# A minibinder for a LytTR family DNA-binding domain

The starting design is an 88-residue minibinder that lies along an exposed strand of its target, a LytTR family DNA-binding domain-containing protein from an unclassified Chitinophaga.

Target sequence: MNDILFVEAMENYAAIHVPDRKIITHLTLKMLQEHLPATSFVQPHKSYLVAIDKINSIEGNTLYVGAFQIPVSKYQKEETLQRILHNRFLKR

Starting binder: SKLEYFKEKRKKGLPLSLVEIGYNDTLEQQIGKNLGGISLAIFYIREIIKENGGLKNPDAREIILELIRIIEIYEKIIKDLIKKIANQ

Predicted structure:
């Protein structure tokens, strides 16, 4: 669980992405959020939960996480940016 | 025991997952892994039933229902992968 890059919600399941593979689970994003540290993850889009420490960069409406491009909804963009800046510079 | 193993995972919020897919896995390898996950889930269901006097134990019933749901997910994924291969 420490090496989670991001979680992707599919129609009937979630895929937990770690560095070389994905783990297929029946858990929902909401259930996973309840068990993951809230200060460590951001939700840039209704279908994605992303480890803040694993975000390489943000460009336009896209988060770059390892080799993956994850969409940022326009409504979540400001909050997503604030969460990234807080984590990187304020550490609490 | 198999029941206690899954109860501990559930209590910690850990995923009930029997399939991990590598990013370089071929479509055929992905099918094979999902079939393996179904076989393993069926094995665990049988072991939990044996350990717990059939379906009398409500904790065992809940875990068995979760295993059935994960079987359905793997089956759906396999059907979609077969469709991809057929449409190549």
């Amino acid at each position: 669980m420490n090496d989670i890059l991001f979680v992707e919600a599919m129609e009937n399941y979630a895929a937990i992405h770690v560095p070389d593979r994905k783990i297929i689970t029946h858990l929902t994003l909401k259930m996973l959020q309840e068990h993951l540290p809230a200060t460590s993850f951001v939700q840039p889009h209704k279908s994605y939960l992303v480890a803040i420490d694993k975000i390489n960069s943000i460009e336009g409406n896209t988060l770059y996480v390892g080799a993956f491009q994850i969409p940022v909804s326009k409504y979540q963009k400001e909050e997503t940016l604030q969460r990234i800046l807080h984590n990187r510079f304020l550490k609490r | 025991s198999k029941l206690e193993y899954f109860k501990e995972k559930r209590k910690k919020g850990l995923p009930l997952s029997l399939v991990e897919i590598g990013y370089n896995d071929t479509l055929e390898q992905q099918i094979g892994k999902n079939l393996g996950g179904i076989s393993l889930a069926i094995f665990y269901i049988r072991e939990i039933i044996k350990e717990n006097g059939g379906l009398k134990n409500p904790d065992a019933r809940e875990i068995i229902l979760e295993l059935i749901r994960i079987i359905e997910i793997y089956e759906k994924i396999i059907k979609d992968l077969i469709k991809k291969i057929a449409n190549q």

All structures and binding outcomes here come from computation, not measurement.

The binder's short strand pairs with the target's, binder V19 and I21 forming backbone hydrogen bonds to target I24 and K22. Binder E20 makes a salt bridge with target R21, and binder Y23 lies among target H17, D20, R21 and F68. The binder's helix 3 rests against target Y13, I24 and H26.

Each round mutates the parent, meaning the best binder so far, and is judged against it.

## Helix 3

### Round 1

Problem: What does E66D do in helix 3?

Solution: Predicted affinity is about the same, and the parent stays. E66 only grazes target H26, while the shorter aspartate packs against it. Both are acidic, which may explain why the swap is tolerated.

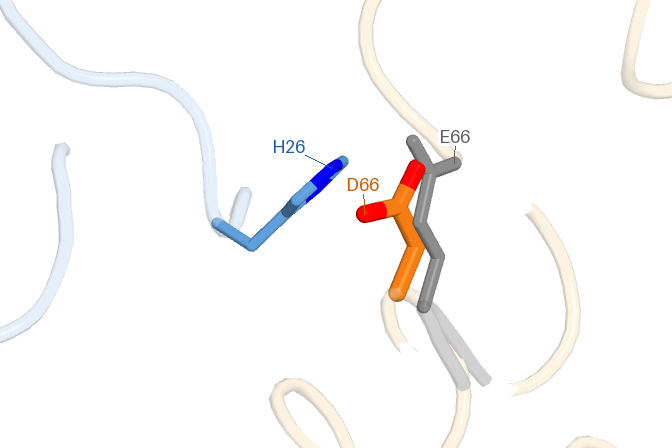
E66D beside target H26, with the old side chain gray, the new one orange and target residues blue. In every panel, a dashed line is a polar contact in that particular model; the description keeps to bonds found in a majority of the models.

### Round 2

Problem: How does E66K fare at the same position?

Solution: The predicted effect is negative, so E66 stays. The light touch on target H26 gives way to a complex that cannot be modelled reliably. Since aspartate is tolerated, an acid may suit this histidine better than a positive charge does.

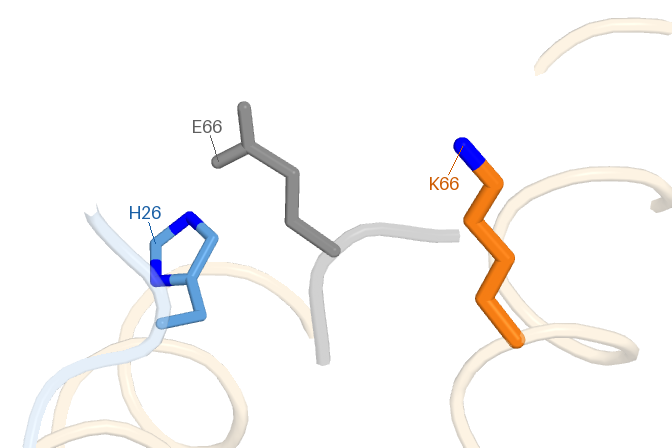
E66K near target H26, overlaid on the parent's pose.

### Round 3

Problem: What about an aromatic ring there, with E66Y?

Solution: Predicted affinity is lower, and the mutation is dropped. Tyrosine could in principle stack on target H26, but no dependable binding mode emerges. Both substitutions that remove the acid do worse, suggesting that its charge matters.

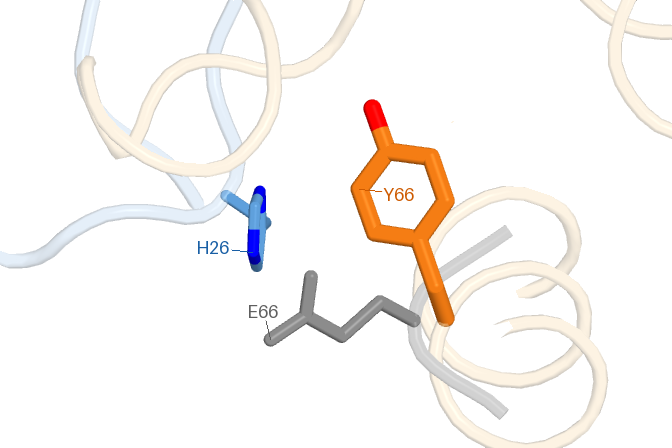
E66Y near target H26, overlaid on the parent's pose.

### Round 4

Problem: What happens with I73F and K76I together in helix 3?

Solution: The pair has a negative predicted effect and is discarded. In the parent, I73 packs against target Y13 and H26, and K76 brushes target N12. The variant's placement is uncertain. A bulkier ring or a lost surface charge could be responsible, but neither is tested alone.

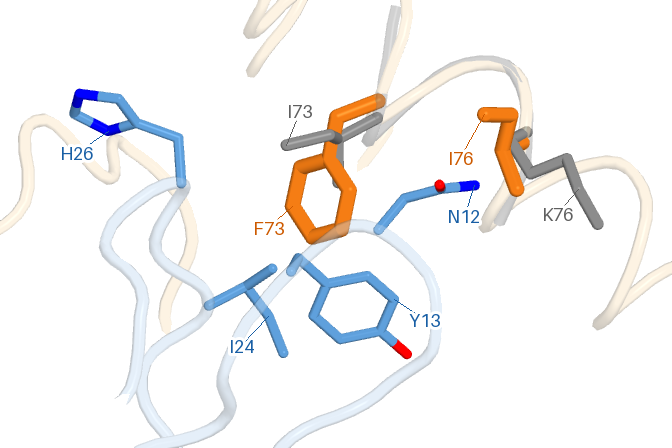
I73F and K76I overlaid on the parent's pose, with target N12, Y13, I24 and H26.

## The loops and helix 3

### Round 5

Problem: What follows from Y23K, in the loop after the binder's strand?

Solution: Predicted affinity falls, so tyrosine stays. Y23 hydrogen-bonds to target H17 and the backbone of target V18, D20 and R21, and packs against target F68. The lysine variant has no reliable pose. A flexible, charged chain probably cannot replace a ring that offers both a flat surface and a hydroxyl.

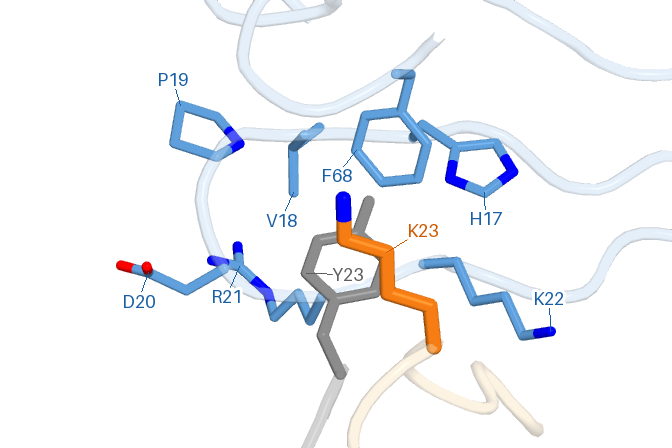
Y23K overlaid on the parent's pose, with target H17 through K22 and F68.

### Round 6

Problem: How does L14Q, in the loop before the strand, compare?

Solution: Its predicted effect is negative, and it is set aside. L14 makes only glancing contact with target L27, yet the glutamine variant cannot be placed with confidence. So small a contact does not explain the loss.

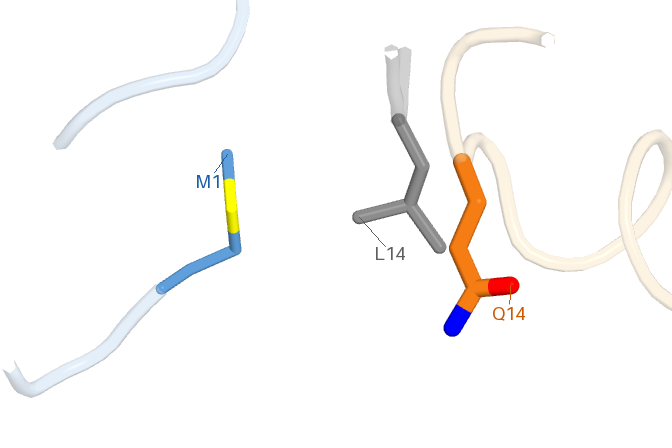
L14Q near target M1, overlaid on the parent's pose.

### Round 7

Problem: What does I70T bring to helix 3?

Solution: Predicted affinity is higher, and this variant becomes the parent. Threonine is smaller and more polar than isoleucine but keeps its branched shape. Both pack against target H26, so the contacts leave the gain unexplained.

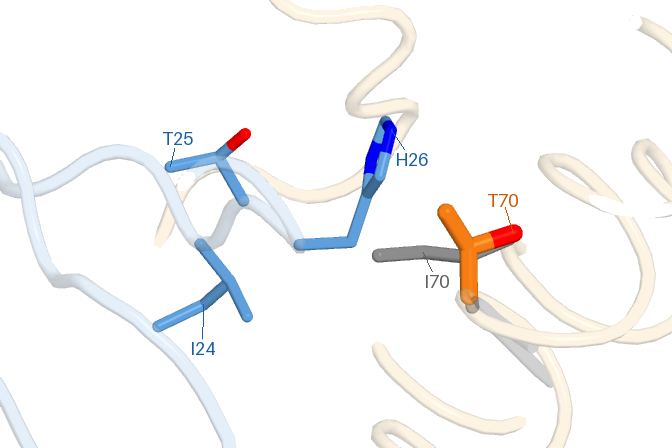
I70T with target I24, T25 and H26.

### Round 8

Problem: What if the loop mutation L14Q is combined with R69K in helix 3?

Solution: Predicted affinity is far lower, and neither is kept. In the parent, L14 skims target M1 and L27, while R69 packs on target H26 and hydrogen-bonds to the backbone of target N12. The variant has no trustworthy pose. Lysine may not reproduce arginine's reach, but L14Q is already unfavorable alone in round 6, so the share due to R69K is unclear.

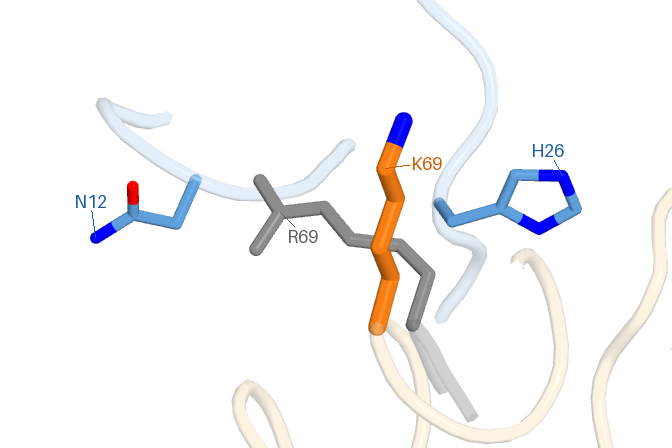
R69K with target N12 and H26.

### Round 9

Problem: How does the design respond to Y74F in helix 3?

Solution: The predicted effect is positive, and F74 is carried forward. Both rings pack against target I24, while binder E20 loses its packing on target I23. Phenylalanine lacks the hydroxyl, which plausibly suits a nonpolar partner, since burying an unpaired polar group is costly.

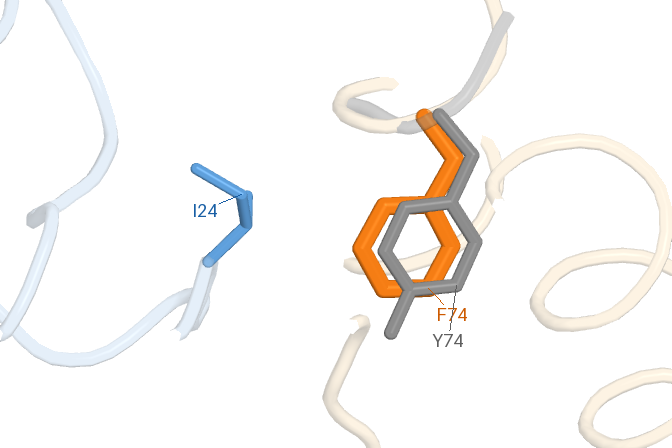
Y74F beside target I24.

## The strand and its surroundings

### Round 10

Problem: What does I21Q do within the binder's strand?

Solution: Predicted affinity drops sharply, and isoleucine stays. I21 pairs its backbone with target K22 and packs against that residue, whereas the glutamine variant settles into no clear pose. Isoleucine's branching favors strand geometry, and its nonpolar surface probably suits the lysine's hydrocarbon stem.

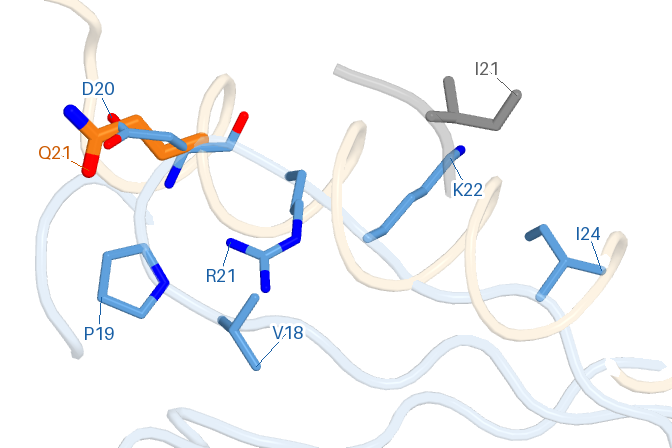
I21Q overlaid on the parent's pose, with target V18, P19, D20, R21, K22 and I24.

### Round 11

Problem: And V19S, in the same strand?

Solution: The predicted effect is strongly negative, so the parent stands. Valine's backbone hydrogen bond with target I24 disappears, and serine merely brushes target K22, I23 and I24. Binder E20 regains target I23, but binder L18 and T70 lose their packing on target I23 and H26. Valine likely holds the backbone in shape for pairing.

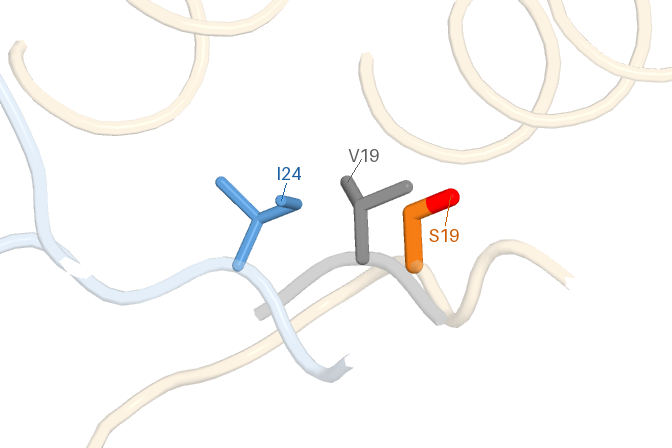
V19S beside target I24.

### Round 12

Problem: What comes of L16Y in the loop together with E66Y in helix 3?

Solution: Predicted affinity is lower, and both are dropped. Y16 keeps leucine's packing on target H26 and adds a hydrogen bond to it. Y66 also packs there but loses the hydrogen bond E66 makes in this parent. Among other shifts, binder T70 leaves target H26 and binder L18 leaves target I23. Two new rings may crowd the histidine, though L16Y is never tested alone.

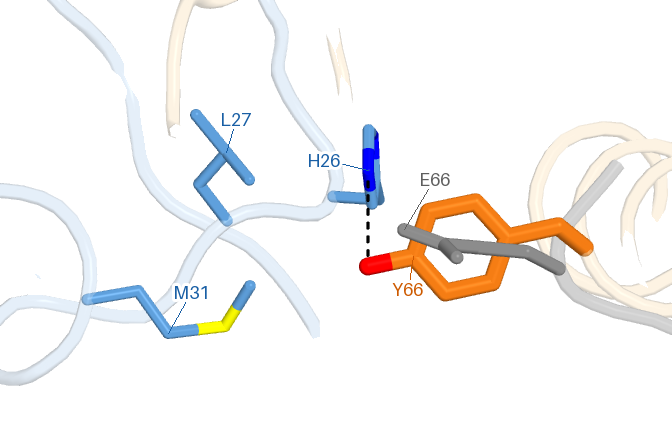
E66Y with target H26, L27 and M31.

### Round 13

Problem: What is the effect of L18Y, just before the strand?

Solution: Predicted affinity rises, making this the new parent. Leucine and tyrosine both pack against target I23. No new partner appears, but the broader ring may cover that nonpolar side chain more fully.

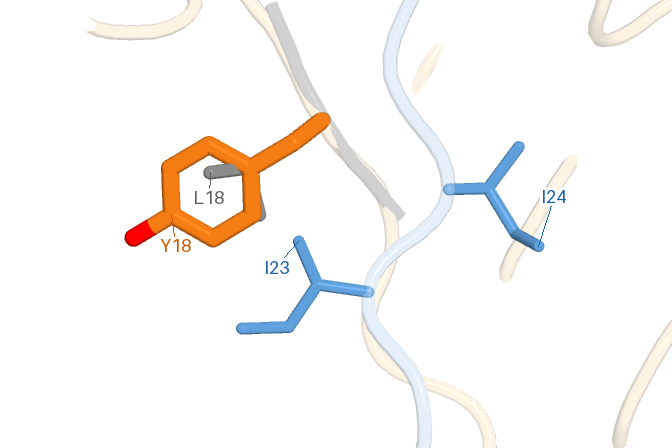
L18Y with target I23 and I24.

## Helix 1

### Round 14

Problem: How does K12I fare in helix 1?

Solution: The predicted effect is negative, and lysine stays. Either side chain only grazes target H35, while binder F74 loses its packing on target I24. Isoleucine may leave nonpolar surface exposed, though its link to the F74 change is unclear.

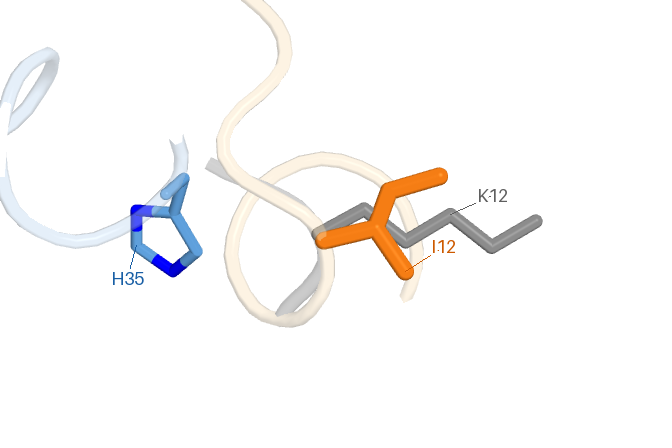
K12I near target H35.

### Round 15

Problem: What about K12N instead?

Solution: Predicted affinity is essentially unchanged, and the parent is retained. Asparagine likewise skims target H35, and binder R69 gains a hydrogen bond to the backbone of target N12. This peripheral position seems to prefer a polar residue without needing a charge.

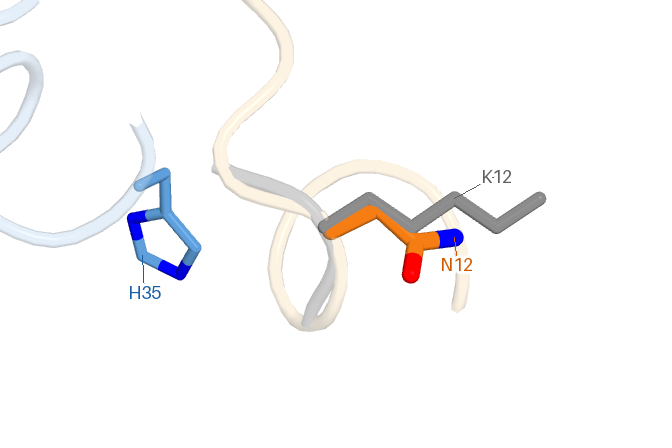
K12N near target H35.

## The strand and its flanking loops

### Round 16

Problem: What happens when G22P in the strand accompanies T70I in helix 3?

Solution: The predicted effect is positive, and both enter the parent, undoing round 7. Proline, like glycine, lightly touches target D20 and R21. I70 packs on target H26 as threonine does, and binder I73 gains contact with target N12. Proline may stiffen the backbone leading into binder Y23, but neither mutation is isolated in this parent, so the credit belongs to the pair.

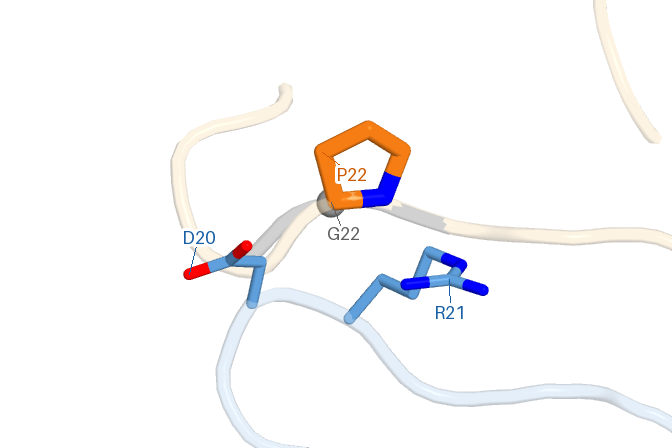
G22P with target D20 and R21.

### Round 17

Problem: What does the loop mutation Y18A do?

Solution: Predicted affinity is much lower, so Y18 remains. Tyrosine's packing on target I23 shrinks to faint contacts with target I23, I24 and T25, although binder E20 picks up packing on target I23. The order of tyrosine, leucine, then alanine suggests that this position rewards a large covering surface.

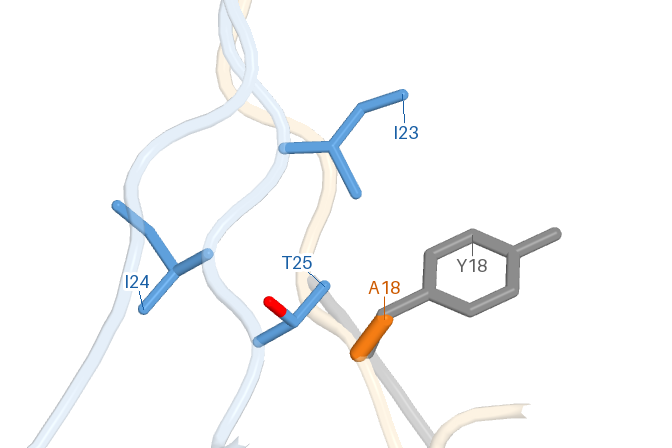
Y18A with target I23, I24 and T25.

### Round 18

Problem: How does Y23R compare, in the loop after the strand?

Solution: The predicted effect is negative, and it is not kept. Arginine still packs on target D20 and F68 and hydrogen-bonds to the backbone of target V18 and D20, adding that of target P19. It loses the bonds to target H17 and R21, and binder L16 slips off target H26. As with lysine, a long cation seems a poorer fit than the ring.

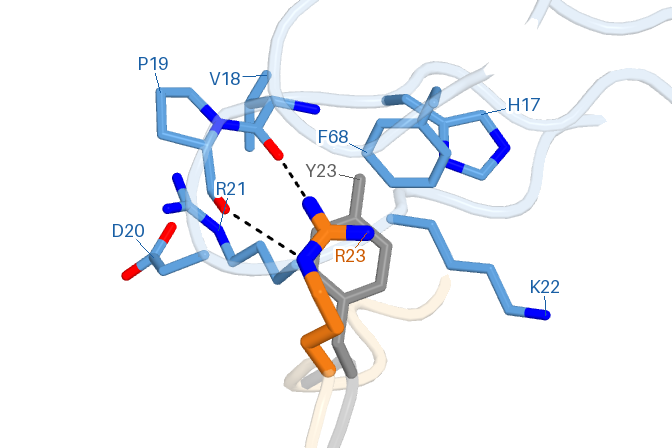
Y23R with target H17 through K22 and F68.

### Round 19

Problem: What does I21E do in the strand?

Solution: Predicted affinity falls steeply, and the parent stays. Isoleucine's pairing and packing with target K22 give way to an uncertain pose, even though glutamate could in principle attract the lysine. Together with I21Q, this points to a need for nonpolar, strand-favoring character.

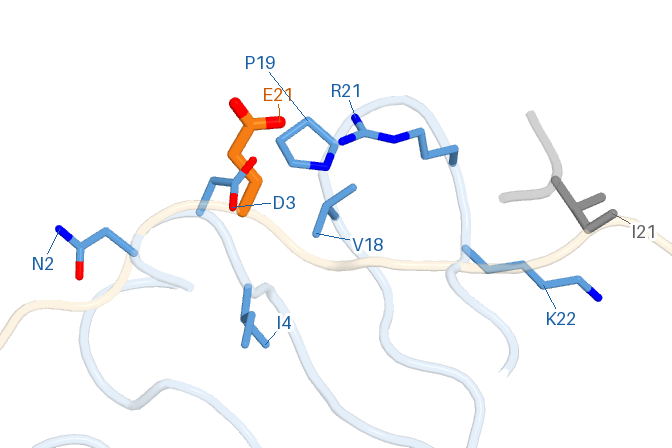
I21E overlaid on the parent's pose, with target N2, D3, I4, V18, P19, R21 and K22.

## The whole interface

The best design comes from round 16 and differs from the start by L18Y, G22P and Y74F. Its predicted affinity is far higher, and its interface is modelled with confidence.

Final binder: SKLEYFKEKRKKGLPLSYVEIPYNDTLEQQIGKNLGGISLAIFYIREIIKENGGLKNPDAREIILELIRIIEIFEKIIKDLIKKIANQ

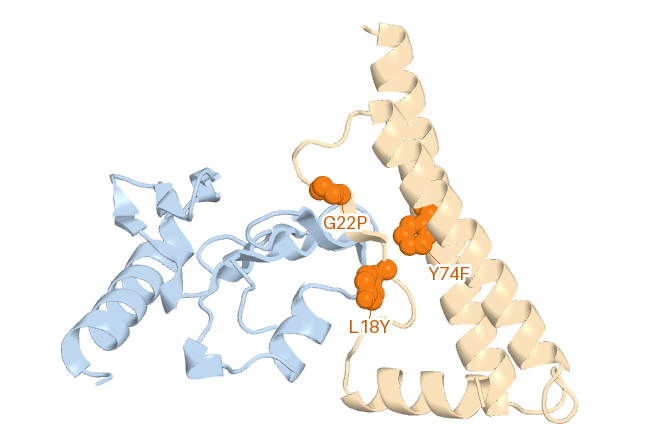
The final complex, with the target pale blue, the binder pale orange and side chains that differ from the start as orange spheres.

The predictions favor a binder that pairs with target K22 and I24 through branched, nonpolar residues at binder positions 19 and 21. Around that strand, they favor a large ring at 18 against target I23, phenylalanine at 74 against target I24, and tyrosine at 23 between target H17 and F68. Binder position 66 suits an acid beside target H26, and proline at 22 is favored in company with isoleucine at 70. Binder E20, I73 and I77 retain their contacts with target R21 or Y13, though none is varied alone.

The changes predicted to be most worth avoiding are polar residues at binder positions 19 and 21 and a tiny side chain at 18. Lysine or arginine at 23, loss of the acid at 66, glutamine at 14 and isoleucine at 12 are also disfavored.